Side-chain swaps in a minibinder against a homeodomain protein

The target is a homeodomain phBC6A51-type domain-containing protein from Chroococcidiopsis.

Target sequence: MEKLEHLGLKDRELVAVAKFVQGATPGEICEDLGINPTTLMRWRSKPAFIEAMRIGRDFVWSMVANRLVDECLSTTAVVREMRDLPVDGFVGDTKVANVKLSASRLLLEYASKAQDMENFKARLEALEARVAGESNENIL

Starting binder sequence: LSRKNFESKEAYDSFTTRQFRFLMREARRLGLDPADPDFQRKLEDLAEEFERQNPEEIIGYNQ

Predicted starting complex, target first:
Amino acid sequence: MEKLEHLGLKDRELVAVAKFVQGATPGEICEDLGINPTTLMRWRSKPAFIEAMRIGRDFVWSMVANRLVDECLSTTAVVREMRDLPVDGFVGDTKVANVKLSASRLLLEYASKAQDMENFKARLEALEARVAGESNENIL
Amino acid sequence: LSRKNFESKEAYDSFTTRQFRFLMREARRLGLDPADPDFQRKLEDLAEEFERQNPEEIIGYNQ
């Protein structure tokens, strides 16, 4: 579970983190919160804010990866159905089947990449926890 | 600057987003230290520099 509230950020700063993670532009954040870009930049420079951004992005990435896995399971079923179609019963739909297979292949490729990234992040976090005393920054 | 210095919400959002990105880029290039007591002032100076580079976007800039 994320520990965003334990980072010592004020409520307005946490709202800014959430807005960044959801894809809001800096201009939208400044307008919504009534702050200047220099204030938002100062917040963005704080180590606690940077860590909150990392936690928020990892949470969103995990949600996307799980959703893509569910899509891949459905796509695999479609590929199996196309594989098993009778040859003589397929009239006029070959182009549609090819488009479906191409889209399904693309989704599987992206889901595999998303899952690999999530697995890598999870293994890195476990290793860092075992080493203890890790204070190295994630520089992205 | 505030919303009133721009012709539209979109102009304000675009300018403010680009100004923020300019601050982030320049703070990194110059190696500004967030723990520096002058950090906020240095950010404000950079923001004013961006405004000087784009005066045509700002209503009332030369007042």
């Amino acid at each position: 579970m994320e520990k965003l509230e334990h980072l010592g950020l004020k409520d307005r700063e946490l709202v800014a983190v959430a807005k960044f993670v959801q894809g809001a532009t800096p201009g939208e954040i400044c307008e919504d919160l009534g702050i200047n870009p220099t204030t938002l930049m100062r917040w963005r420079s704080k180590p606690a804010f940077i860590e909150a951004m990392r936690i928020g992005r990892d949470f969103v990435w995990s949600m996307v990866a799980n959703r893509l896995v569910d899509e891949c399971l459905s796509t695999t079923a479609v590929v199996r159905e196309m594989r098993d179609l009778p040859v003589d019963g397929f009239v006029g739909d070959t182009k549609v089947a090819n488009v479906k297979l191409s889209a399904s292949r693309l989704l599987l490729e992206y889901a595999s990449k998303a899952q690999d990234m999530e697995n890598f992040k999870a293994r890195l976090e476990a290793l860092e926890a075992r080493v203890a005393g890790e204070s190295n920054e994630n520089i992205l | 600057l505030s919303r009133k210095n721009f012709e539209s919400k979109e102009a304000y959002d675009s300018f403010t987003t680009r100004q923020f990105r300019f601050l982030m880029r320049e703070a990194r290039r110059l190696g500004l230290d967030p723990a520096d007591p002058d950090f906020q002032r240095k950010l404000e100076d950079l923001a004013e520099e961006f405004e000087r580079q784009n005066p045509e976007e700002i209503i009332g800039y030369n007042q």

All structures and binding effects described here are predicted by computer rather than measured in a laboratory.

What happens when the first round changes the binder's threonine 16 to serine? Thr16, in the first helix, rests against the target's Gly27, Cys30 and Pro37.

Result: Predicted affinity drops sharply, and the model finds no reliable bound arrangement. Serine keeps the hydroxyl but lacks the methyl group, which probably fills space against these residues. The starting sequence remains the working design.

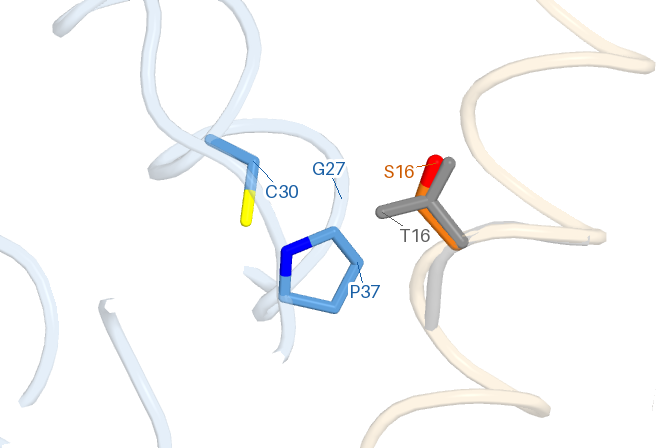
Threonine 16 to serine, overlaid on the earlier pose near the target's Gly27, Cys30 and Pro37, with the old side chain gray, the new one orange and target residues blue. Here and below, any dashes link polar atoms that lie close in one sampled model; the text counts only contacts that most of the models share.

What about phenylalanine 39 to isoleucine, in the binder's second helix? Phe39 lies against the target's Arg42 and Ser45.

Result: The variant is much less likely to bind, by the model, which cannot place it with confidence. A short, branched side chain may be unable to cover the surface that the flat ring does. Phe39 stays.

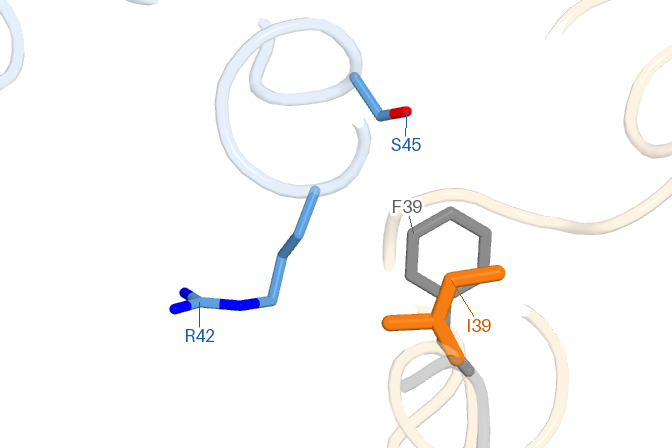
Phenylalanine 39 to isoleucine, overlaid on the earlier pose beside the target's Arg42 and Ser45.

How does the binder respond to aspartate 13 to arginine? Asp13, in the first helix, holds its negative charge near the target's negative Glu31.

Result: Predicted affinity increases. Arg13 forms a salt bridge with Glu31 and lies against the target's Gly27, Glu28 and Glu31, while the binder's Gln19 picks up contact with the target's Pro37. Turning repulsion into attraction is the likely gain. Arg13 enters the working design.

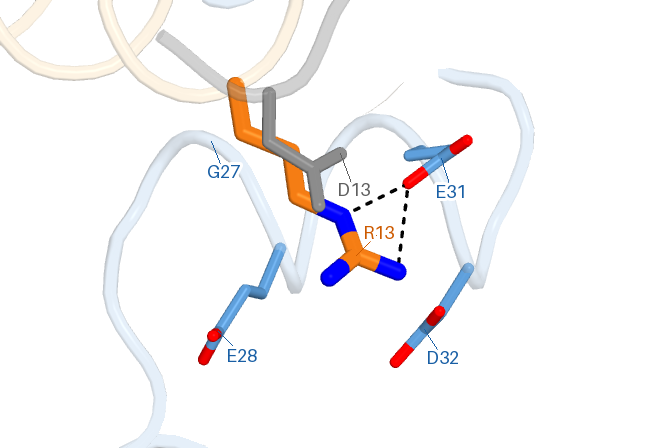
Aspartate 13 to arginine, with the target's Gly27, Glu28, Glu31 and Asp32.

Next door on the binder, Tyr12 also leans on the target's Glu31. What does tyrosine 12 to methionine do?

Result: The model gives a large decrease in affinity and no dependable pose. Flexible methionine has neither the ring nor the hydroxyl of tyrosine, and either could matter. The swap is dropped.

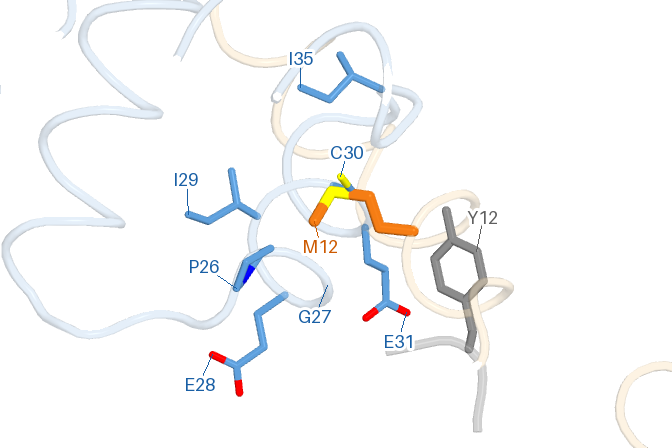
Tyrosine 12 to methionine, overlaid on the earlier pose near the target's Pro26 through Glu31 and Ile35.

The binder's Thr17 touches the target's Pro26 and hydrogen bonds to the backbone of its Gly27. What follows from threonine 17 to glutamine?

Result: Binding becomes far less likely in the model. Gln17 still touches Pro26, but its hydrogen bond goes to the target's Thr25, which it also rests against. Farther away, the binder's Phe39 loses contact with the target's Arg42. The short threonine seems to hold the helix at a spacing that glutamine cannot, and it is retained.

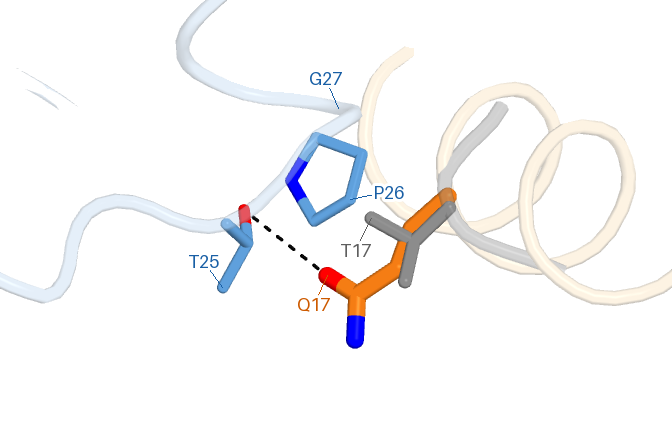
Threonine 17 to glutamine, with the target's Thr25, Pro26 and Gly27.

What comes of lysine 9 to arginine, in the binder's first helix? Lys9 began with a salt bridge to the target's Glu31, but in the working design it only lies against that residue.

Result: Predicted affinity rises. Arg9 keeps the contact and restores the salt bridge. The charge is unchanged, so the benefit probably comes from the reach and hydrogen-bonding geometry of arginine's broad tip. The working design now carries Arg9 and Arg13.

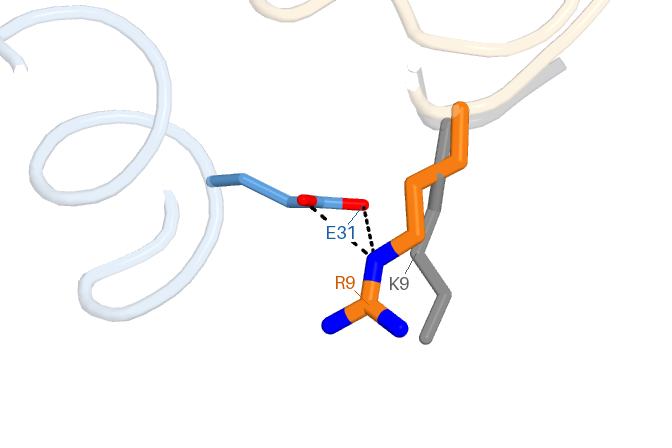
Lysine 9 to arginine, beside the target's Glu31.

What would you expect from arginine 21 to asparagine? The binder's Arg21, in the first helix, only grazes the target's Pro26.

Result: Predicted affinity is essentially unchanged. Asn21 brushes Pro26 just as lightly, suggesting that this position contributes little to the interface. The working design keeps Arg21.

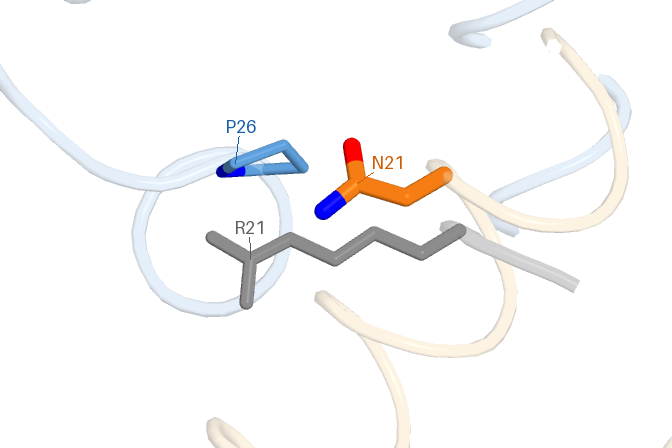
Arginine 21 to asparagine, near the target's Pro26.

In the binder's second helix, Gln40 hydrogen bonds to the target's Thr38 and Arg42. How does glutamine 40 to serine fare?

Result: Predicted affinity decreases. Ser40 makes only faint contact with Arg42, and the binder's Gln19 comes away from the target's Pro37. Serine is polar but apparently too short to supply these hydrogen bonds, so Gln40 stays.

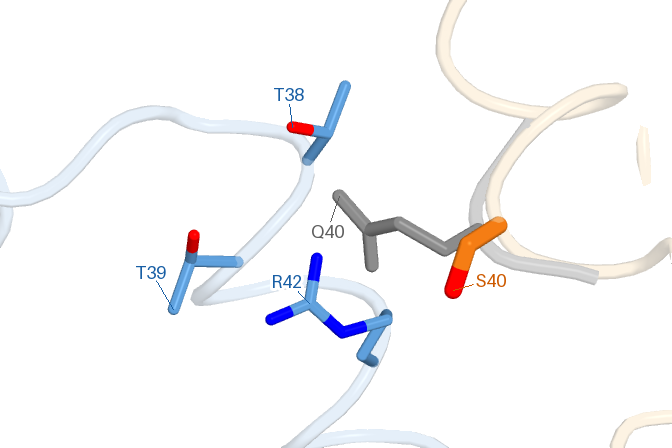
Glutamine 40 to serine, with the target's Thr38, Thr39 and Arg42.

Back at the binder's Tyr12, which rests on the target's Glu31, what is the effect of tyrosine 12 to phenylalanine?

Result: This variant is far less likely to bind, by the model, and its placement is uncertain. Phenylalanine and methionine both lack the hydroxyl, which points to a role for that group. Tyr12 shows no hydrogen bond to the target, however, so the contacts leave that role unexplained. Tyrosine is kept.

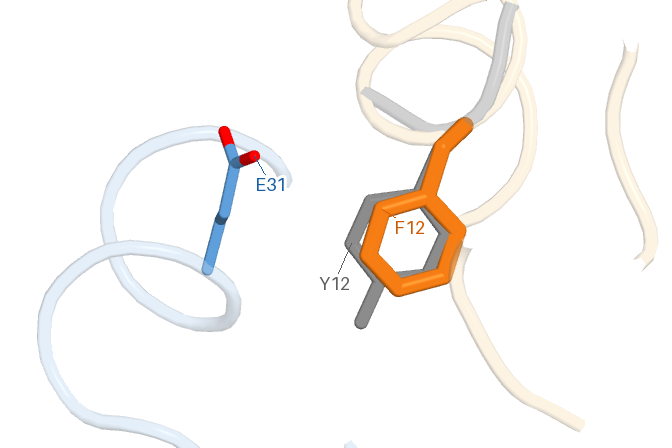
Tyrosine 12 to phenylalanine, overlaid on the earlier pose beside the target's Glu31.

With Arg9 present, what does the reverse swap, arginine 13 to aspartate, do? The binder's Arg13 now lies against the target's Gly27 and Glu28 and forms salt bridges with Glu28 and Glu31.

Result: Predicted affinity falls steeply. The salt bridges from this position vanish, Asp13 puts a like charge near Glu28, and the binder's Gln19 loses the target's Pro37. Arg9 apparently cannot make up for this, and the swap is discarded.

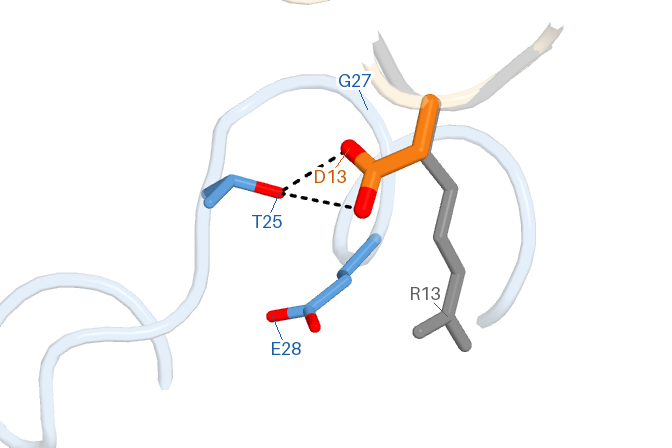
Arginine 13 to aspartate, with the earlier binder overlaid on the new pose near the target's Thr25, Gly27 and Glu28.

And arginine 13 to leucine? This puts a hydrocarbon side chain where the binder's arginine meets the target's Gly27, Glu28 and Glu31.

Result: Again the computed affinity is much lower, this time without a trustworthy pose. Leucine brings no repulsion, but it cannot pair with a carboxylate, so removing the negative charge seems insufficient. Arg13 remains.

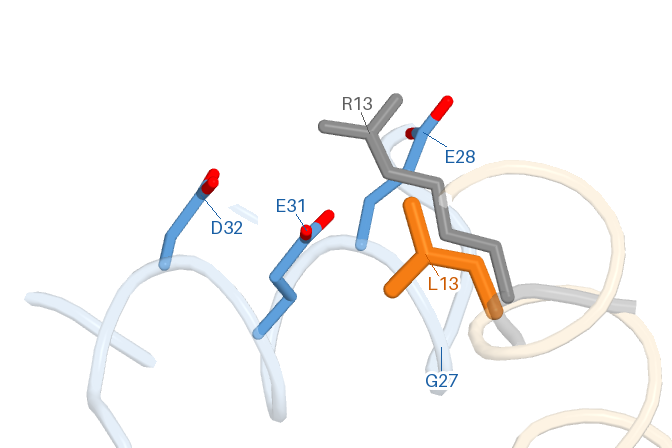
Arginine 13 to leucine, overlaid on the earlier pose near the target's Gly27, Glu28, Glu31 and Asp32.

The binder's Phe20, in the first helix, nestles among the target's own Phe20, Pro26, Leu40, Met41 and Arg44. What happens with phenylalanine 20 to methionine?

Result: The model makes binding much less likely. Met20 keeps the other neighbors but no longer touches the target's Phe20. The binder's Met24 gains contact with the target's Arg44, while its Gln19 loses the target's Pro37. This largely hydrophobic patch probably needs a ring's bulk and aromatic contact, and phenylalanine stays.

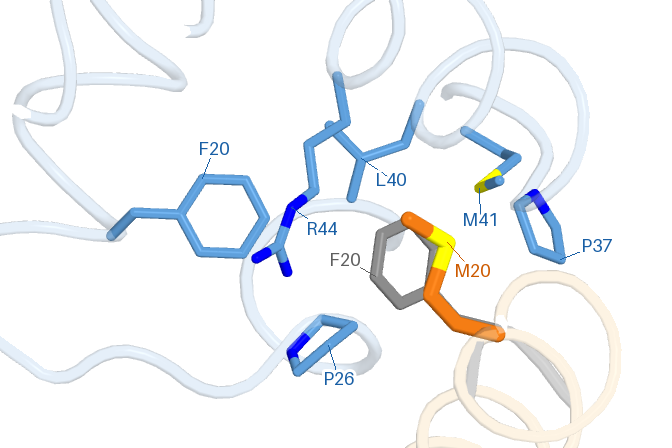
Phenylalanine 20 to methionine, among the target's Phe20, Pro26, Pro37, Leu40, Met41 and Arg44.

How does arginine 13 to asparagine turn out? A neutral amide replaces the binder side chain that bridges the target's Glu28 and Glu31.

Result: There is a large loss of predicted affinity. Asn13 still lies against the target's Gly27 and Glu28 and even hydrogen bonds to Glu31, but it forms no salt bridge. Since so much contact survives, the missing charge is the likeliest cause. The swap is not kept.

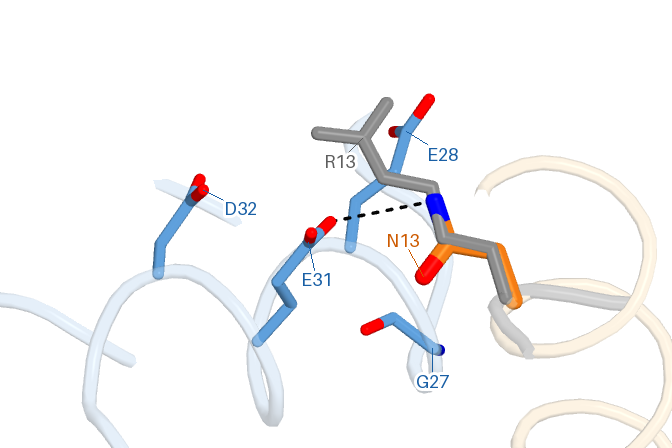
Arginine 13 to asparagine, with the target's Gly27, Glu28, Glu31 and Asp32.

What of arginine 13 to serine, which gives the binder a small hydroxyl-bearing side chain in place of the one paired with the target's Glu28 and Glu31?

Result: Modelled affinity decreases greatly. Ser13 only skims the target's Thr25, Gly27 and Glu28. Together with aspartate, leucine and asparagine, it suggests that this position needs length and positive charge. The working design is unchanged.

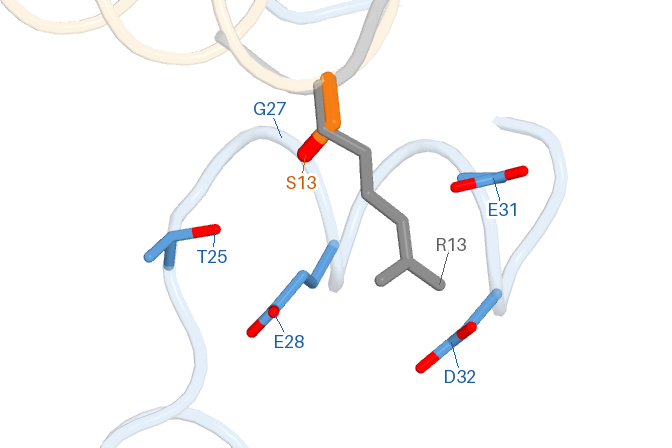
Arginine 13 to serine, with the target's Thr25, Gly27, Glu28, Glu31 and Asp32.

The binder's Arg9 rests on the target's Glu31 and forms a salt bridge with it. What does arginine 9 to phenylalanine bring?

Result: The variant is much less likely to bind, by the model, and no convincing complex emerges. Lysine and arginine both offer Glu31 a positive charge, which the ring presumably cannot replace. Arg9 is retained.

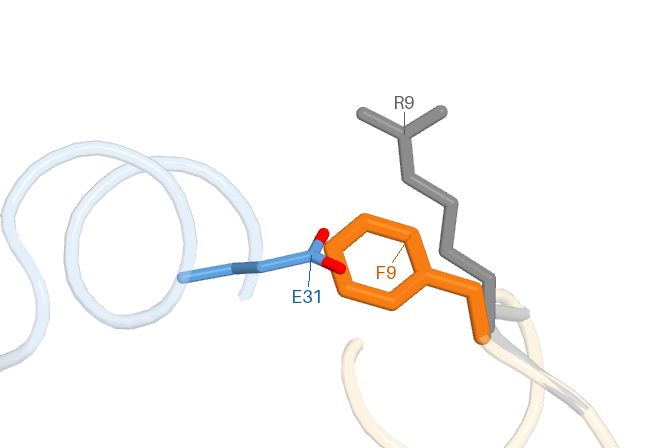
Arginine 9 to phenylalanine, overlaid on the earlier pose beside the target's Glu31.

What is the consequence of glutamate 44 to proline? Glu44, in the binder's second helix, touches the target's Thr38.

Result: Predicted affinity declines sharply, with no well-defined pose. Proline lacks the backbone hydrogen that a helix uses for bonding, so the cause may be a distorted helix more than the lost contact. Glu44 stays.

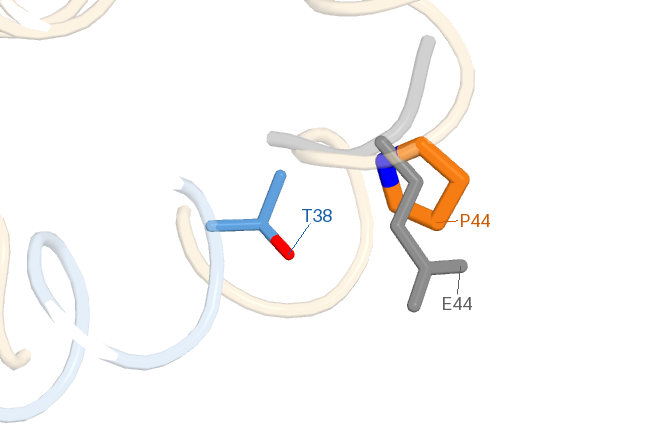
Glutamate 44 to proline, overlaid on the earlier pose beside the target's Thr38.

The best design overall combines aspartate 13 to arginine with lysine 9 to arginine. Its interface is confidently modelled, and its predicted affinity is far higher than that of the starting binder.

Final binder sequence: LSRKNFESREAYRSFTTRQFRFLMREARRLGLDPADPDFQRKLEDLAEEFERQNPEEIIGYNQ

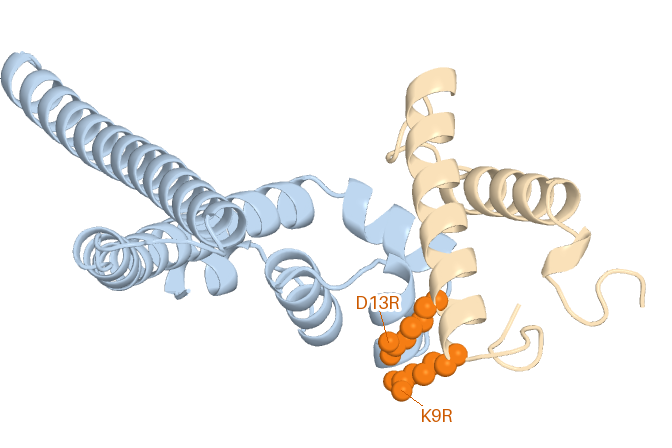
The whole final complex, with the target pale blue, the binder pale orange and the side chains that differ from the start as orange spheres.

So what does this target want from a binder? The predictions favor long, positively charged side chains facing its Glu28 and Glu31, with arginine the best of those tried at binder positions 9 and 13, and tyrosine between them at 12. Farther along that helix, they favor threonine at 16, fitted against the target's Gly27, Cys30 and Pro37, threonine at 17 for a hydrogen bond to the Gly27 backbone, and phenylalanine at 20 for the patch around the target's Phe20, Leu40 and Met41.

In the binder's second helix, the model prefers a ring at 39 and a polar side chain at 40 long enough to reach the target's Thr38 and Arg42. The binder's Leu23, Met24 and Leu43 add hydrophobic contact with the target's Met41, though they are untested, and position 21 appears tolerant. The predictions argue against acidic or neutral residues at 13, phenylalanine at 9, proline at 44, and assuming that a similar side chain will do where the fit is close, since even a missing methyl at 16 or hydroxyl at 12 is computed to be very costly.